Fitting an antibody to a charged loop on a Trm112 family protein

How does a binder grip a surface made mostly of loop, where arginines and a lysine lie among leucines, a valine and exposed backbone? Burying the greasy side chains also takes water away from their polar neighbours, which then need new partners. That is the problem posed by this site on a Trm112 family protein from Nitrospirota, and our binder is an antibody Fv. All structures and outcomes here are model predictions, so experiments might show something different.

The target sequence is: MSLDPDLLAILCCPETKQGVTLADANLIQQVNAALGKGLVRNKANRLLVGQIEGGLIREDQKILYPIRGQIPVMLIEEGIPLEQILPVQ

The starting design is: VH: EVQLVESGGGLVQPGRSLTLSCGASGFTSSNSVMHWVRQAPGKGLEWVSGIIVSTDAAGYADSVKGRFIISRDNAKNSLYLHMRSLTAEDTALYYCAKNRDSPNGVVEDLEYWGQGTLVTVSS VL: QSVLTQPPSVSAAPGQKVAISCSGSTSNIGKFYVSWYQQFPGTAPKLLLYDNNKRPSGIPDRFSGSKSGTSATLGITGLQTGDEAVYFCSTSSDIPLALLFGGGTKLTVL

Heavy-chain residues carry the prefix H:, light-chain residues carry L:, and target residues have no prefix. Numbering runs sequentially along each chain.

At the start, CDR-H3 lies along Arg46, Leu47 and Val49 and reaches Arg41 and Arg68. CDR-H2 meets Gly36 and Lys37, while the light chain covers Arg41 and Ala44 to Arg46. Each mutant is compared with the baseline, the best design so far.

Does L:Tyr33→Arg make the binder stick better? No, predicted binding stays roughly where it was. This CDR-L1 tyrosine packs against Ala44 and Arg46. Arginine keeps the Arg46 contact and forms a salt bridge with Glu77, but it also puts positive charge beside Arg46. Attraction and repulsion may cancel, and we keep the tyrosine.

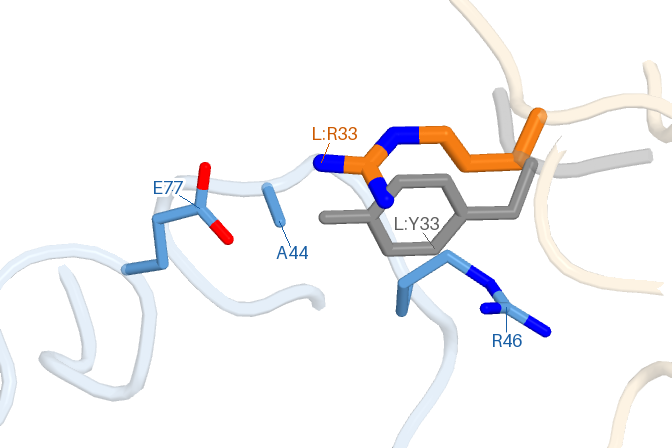
L:Tyr33→Arg beside Ala44, Arg46 and Glu77, with the old side chain gray, the new one orange and target residues blue. Only one of the repeated predictions is pictured each time, with dashes for its possible hydrogen bonds; the text goes by what most predictions agree on, which may be fewer bonds.

Could we order the opposite charge, L:Tyr33→Glu, without worrying about losing binding? Yes, binding is expected to hold steady. Glutamate rests against Arg46 without forming a salt bridge, and the Ala44 contact goes. Tyrosine, arginine and glutamate all pack on Arg46, so that contact may matter more here than charge. The baseline stands.

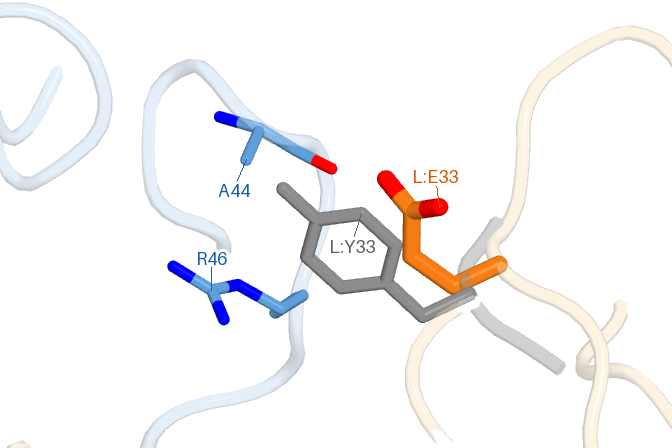
L:Tyr33→Glu with Ala44 and Arg46.

Assume H:Asn104→Gly is introduced in CDR-H3. Is binding predicted to drop? No, it is predicted to stay level. The hydrogen bond to Arg68 comes from this residue's backbone, which glycine supplies just as well. With nothing gained, the mutation is set aside.

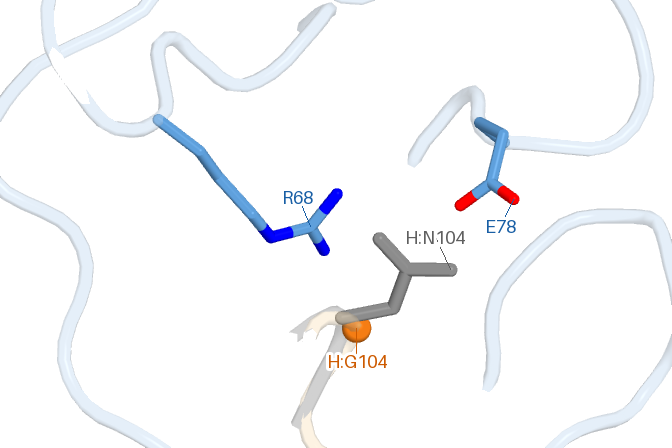
H:Asn104→Gly with Arg68 and Glu78.

Does H:Asn31→Ser, in CDR-H1, tighten the grip? No, computed binding is about the same. Asparagine sits against Gly50, whereas the smaller serine only grazes Val49 and Gly50. That packing seems to contribute little, and asparagine stays.

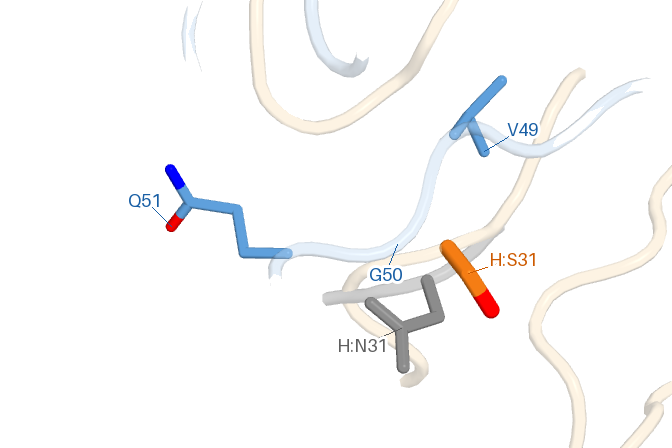
H:Asn31→Ser near Val49, Gly50 and Gln51.

Can we safely order H:Asn31→Leu, H:Glu108→Ala and L:Ser93→Gln together? No, predicted binding drops. In CDR-H3, H:Glu108 forms a salt bridge with Arg41, packs on Arg46 and Leu47, and hydrogen bonds to the Leu47 backbone. Alanine holds no lasting contact. H:Leu31 hardly reaches the target, while L:Gln93 in CDR-L3 preserves the backbone bond to Arg41. Contacts with Lys37, Val49 and Arg68 also slip elsewhere. Losing the carboxylate is a plausible cause, though it is not isolated, and we keep none of these mutations.

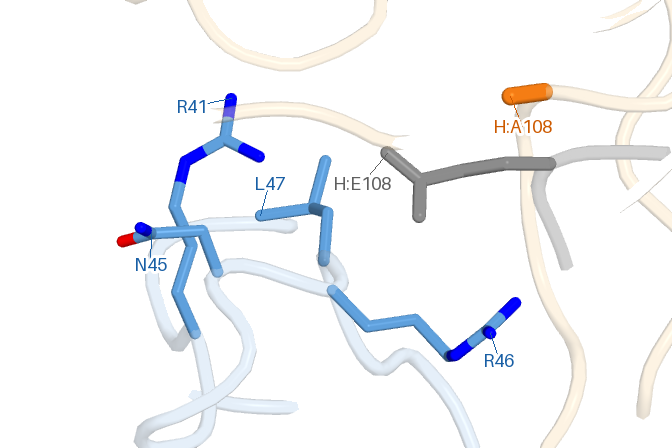
H:Glu108→Ala with Arg41, Asn45, Arg46 and Leu47.

Suppose we introduce H:Gly105→Thr and H:Glu108→Asp, both in CDR-H3. Is binding predicted to fall? No, it is predicted to rise. Glycine only brushes the target, but threonine makes a backbone-to-backbone hydrogen bond with Val49 and packs on Gly50. The shorter aspartate gives up glutamate's contacts and just skims Arg46, and H:Asn104 loses its backbone bond to Arg68. The contacts point toward threonine, perhaps because it steadies a flexible loop, but neither mutation is tested alone. Both enter the new baseline.

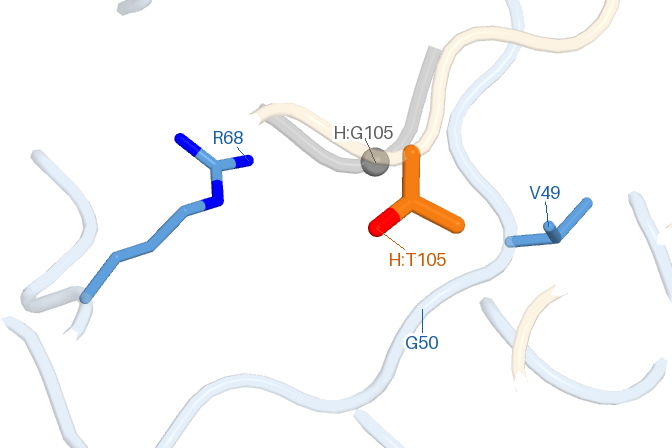
H:Gly105→Thr with Val49, Gly50 and Arg68.

Does H:Asn31→Met make this baseline stick better? No, it makes predicted binding worse. Methionine packs on Val49 and Gly50, which asparagine now only grazes. However, H:Ile52 loses Lys37, H:Thr105 loses Gly50, and H:Val106 moves from Arg46 to Leu47 and Val49. The longer side chain may win its contacts by displacing its neighbours, so asparagine remains.

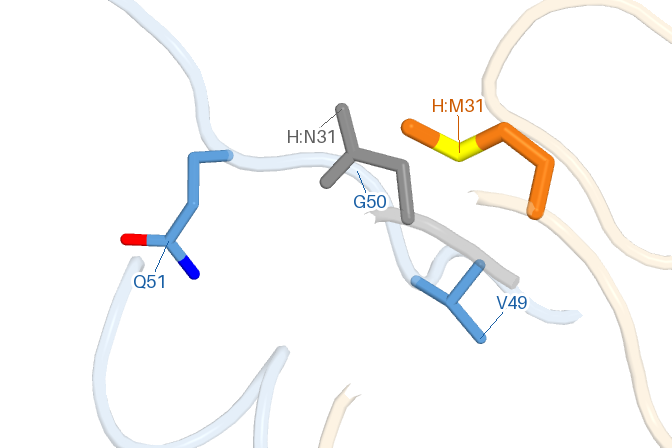
H:Asn31→Met with Val49, Gly50 and Gln51.

Could we order H:Thr105→Arg, H:Val107→Ala and L:Asp51→Gly without concern? No, the model expects weaker binding. H:Arg105 keeps the Val49 backbone bond and adds one to the Gln51 backbone, but lies against the like-charged Arg68. H:Ala107 trades packing on Leu47 for a backbone bond. In CDR-L2, glycine removes the salt bridge from L:Asp51 to Arg46, although H:Asp109 picks one up. Any of these changes could be the cost, and the baseline is unchanged.

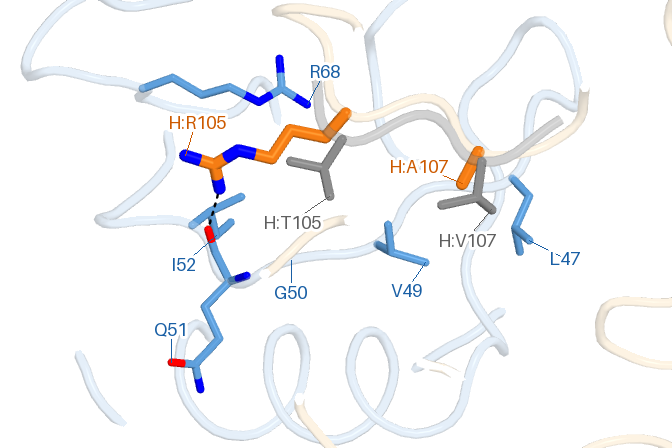
H:Thr105→Arg and H:Val107→Ala with Leu47, Val49, Gln51 and Arg68.

Assume H:Ala57→Leu, L:Tyr33→Ser and L:Leu97→Pro are introduced. Is binding predicted to drop? Yes, and sharply. The model cannot place this mutant reliably, so only the old contacts can guide us. H:Ala57 in CDR-H2 sits against Lys37, where leucine might not fit. Serine is probably too short to replace tyrosine on Ala44 and Arg46. L:Leu97 scarcely meets Leu47, but proline could reshape CDR-L3. These remain guesses, and the mutant is discarded.

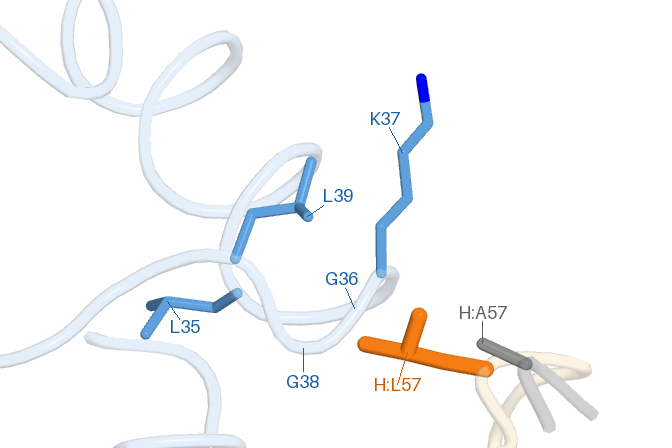
H:Ala57→Leu, superimposed on the baseline pose, near Gly36, Lys37 and Gly38.

Do H:Asn31→Arg, H:Ile52→Arg and H:Thr105→Pro improve the hold? No, predicted binding is far worse, again without a trustworthy pose. H:Ile52 in CDR-H2 packs on Lys37 and Val49, so arginine would bring charge to a greasy contact beside a lysine. H:Arg31 adds bulk near Val49 and Gly50. Proline lacks an amide hydrogen and could disrupt the backbone pairing with Val49. We cannot apportion the loss, and nothing is carried forward.

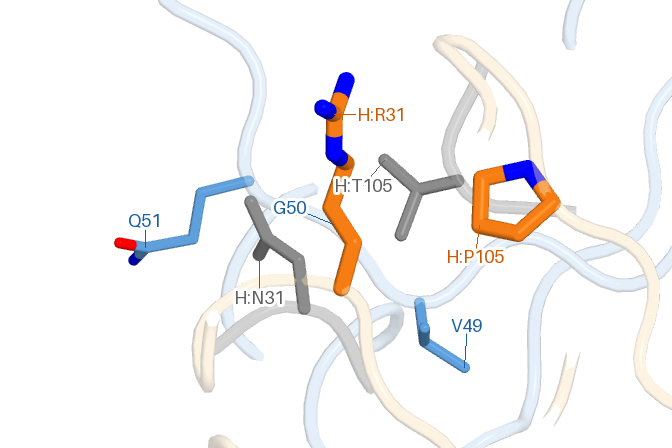
H:Thr105→Pro and H:Asn31→Arg, superimposed on the baseline pose, with Val49, Gly50 and Gln51.

Is it safe to order L:Asp51→Ser, L:Ser92→Asp and L:Leu97→Ile? No, predicted binding falls. In CDR-L3, L:Asp92 turns a glancing contact with Arg41 into a salt bridge, and isoleucine, like leucine, hardly engages Leu47. L:Ser51 offers Arg46 a hydrogen bond in place of a salt bridge, with H:Asp109 again stepping in. The heavy chain also loses packing on Lys37 and Gly50. The new ion pairs apparently do not cover the losses, so the baseline holds.

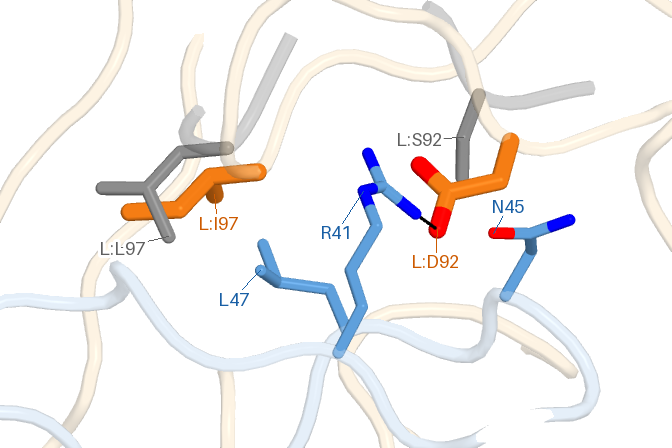
L:Ser92→Asp and L:Leu97→Ile with Arg41, Asn45 and Leu47.

Suppose H:Thr105→Gln and L:Tyr33→Arg go in together. Is binding predicted to drop? Yes, it is predicted to weaken. The pose shifts, and glutamine lands on Arg46, leaving the Val49 backbone bond to H:Asn104. L:Arg33 bonds to the Ala44 backbone and lies against the like-charged Arg46, with no bridge to Glu77. CDR-H2 loses contacts with Gly36 and Lys37. The loop seems to have slipped out of register, and we stay with the baseline.

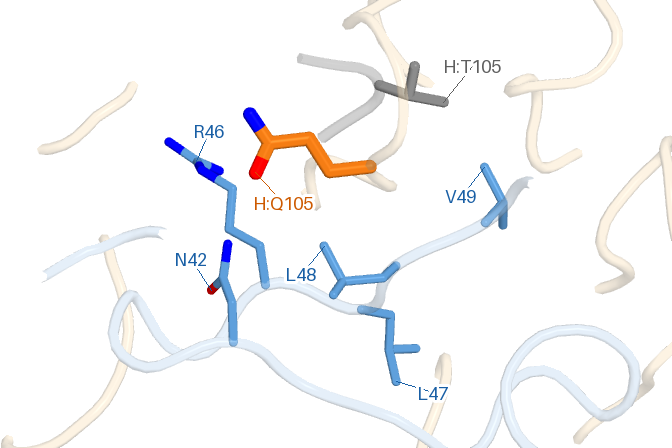
H:Thr105→Gln with Arg46, Leu47 and Val49, the baseline binder superimposed on the mutant's pose.

Does the combination of H:Asn104→Ser, H:Thr105→Gln and L:Tyr33→Arg make the binder stick better? Yes, it improves predicted binding. In the baseline, H:Asn104 packs on Arg68 and hydrogen bonds to Glu78. Serine keeps the Glu78 bond and restores the backbone bond to Arg68. H:Gln105 preserves threonine's backbone pairing with Val49, adds hydrogen bonds to the Val49 and Gln51 backbones, and both bonds to and packs on Arg68. L:Arg33 retains tyrosine's packing and bridges to Glu77, while H:Asp108 settles against Arg46 and the Leu47 backbone.

Only H:Ser104 separates this mutant from the previous one, so it makes the difference in this setting. Since glycine there changed little in the starting design, a small residue probably helps by letting its glutamine neighbour seat properly. All three mutations join the baseline.

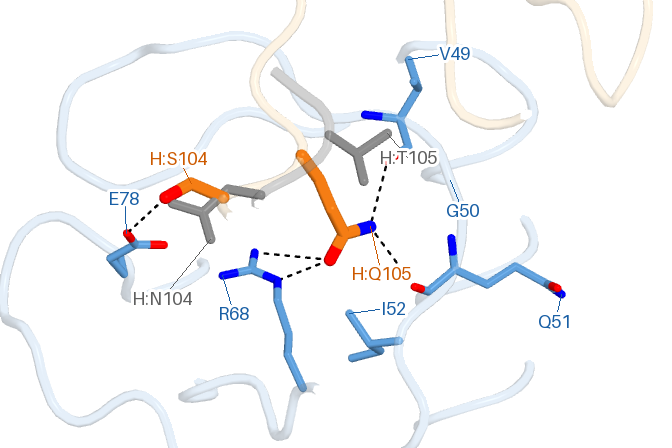
H:Thr105→Gln and H:Asn104→Ser with Val49, Gln51, Arg68 and Glu78.

Can we order L:Ser93→His without fear of losing binding? Yes, predicted binding improves. Serine by now only brushes Arg41, whereas histidine reaches it with a backbone hydrogen bond. Arg41 also gains a salt bridge from H:Asp108 and a hydrogen bond from L:Ser92. The effect looks indirect, since serine and glutamine made the same backbone bond in earlier designs, and the contacts do not explain why histidine helps. It enters the baseline.

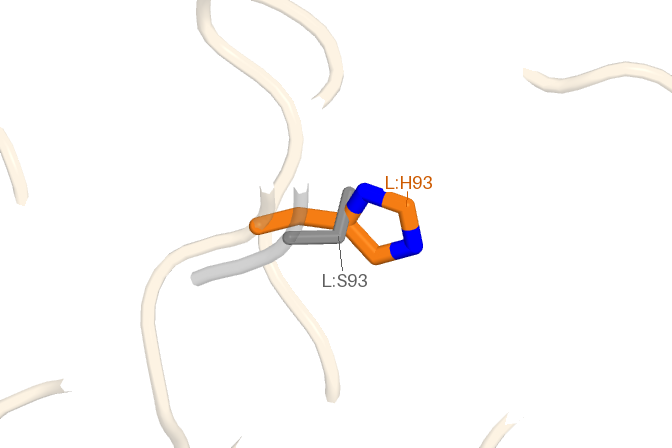
L:Ser93→His, with no target residue close enough to be drawn.

Assume H:Val106→Ile, H:Asp108→Gln and H:Asp109→Ile are introduced. Is binding predicted to drop? Yes, by a wide margin, and no dependable pose emerges. In the baseline, H:Val106 packs on Arg46 and Leu48, H:Asp108 bridges to Arg41 and Arg46, and H:Asp109 bridges to Arg46. Removing both carboxylates probably leaves the arginines short of partners, though the bulkier H:Ile106 may contribute. The baseline is retained.

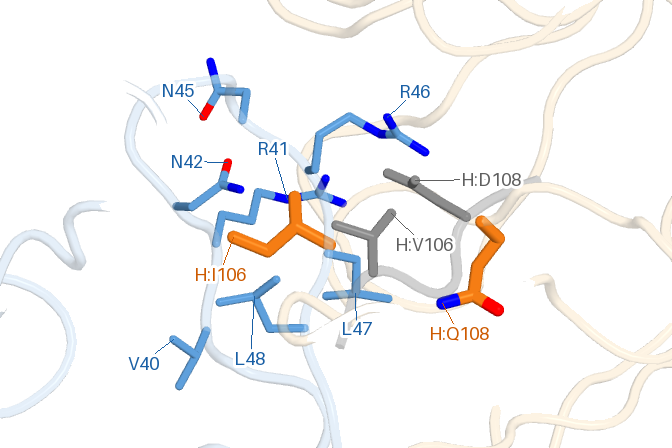
H:Val106→Ile and H:Asp108→Gln, superimposed on the baseline pose, with Arg41, Arg46, Leu47 and Leu48.

The best design overall carries H:Asn104→Ser, H:Gly105→Gln, H:Glu108→Asp, L:Tyr33→Arg and L:Ser93→His. It is predicted to bind far better than the starting design, with a confidently modelled interface.

Its sequence is: VH: EVQLVESGGGLVQPGRSLTLSCGASGFTSSNSVMHWVRQAPGKGLEWVSGIIVSTDAAGYADSVKGRFIISRDNAKNSLYLHMRSLTAEDTALYYCAKNRDSPSQVVDDLEYWGQGTLVTVSS VL: QSVLTQPPSVSAAPGQKVAISCSGSTSNIGKFRVSWYQQFPGTAPKLLLYDNNKRPSGIPDRFSGSKSGTSATLGITGLQTGDEAVYFCSTSHDIPLALLFGGGTKLTVL

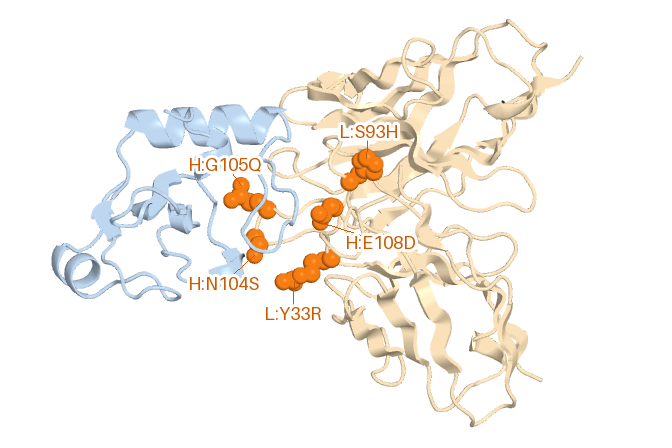
The whole final complex, with the target pale blue, the binder pale orange and side chains that differ from the start as orange spheres.

So what does this target want? The predictions favor a CDR-H3 that pairs with the backbone of Leu47 and Val49, with small, polar H:Ser104 beside H:Gln105 to engage Gln51, Arg68 and Glu78, and compact H:Val106 and H:Val107 covering Leu47 to Val49. They favor carboxylates at H:108, H:109 and L:51 around Arg41 and Arg46, with L:Ser92 and L:His93 helping to hold Arg41. L:33 accepts varied side chains long enough to pack on Arg46, and arginine can also reach Glu77. At the edge, the favored design keeps H:Ile52, H:Thr55 and H:Ala57 against Gly36 and Lys37.

The predictions argue against long side chains at H:31 and against pairing H:Gln105 with H:Asn104. On the weaker evidence of combined mutations, they also discourage removing those carboxylates, putting proline in the contact loops, and adding positive charge beside Lys37 or Arg68.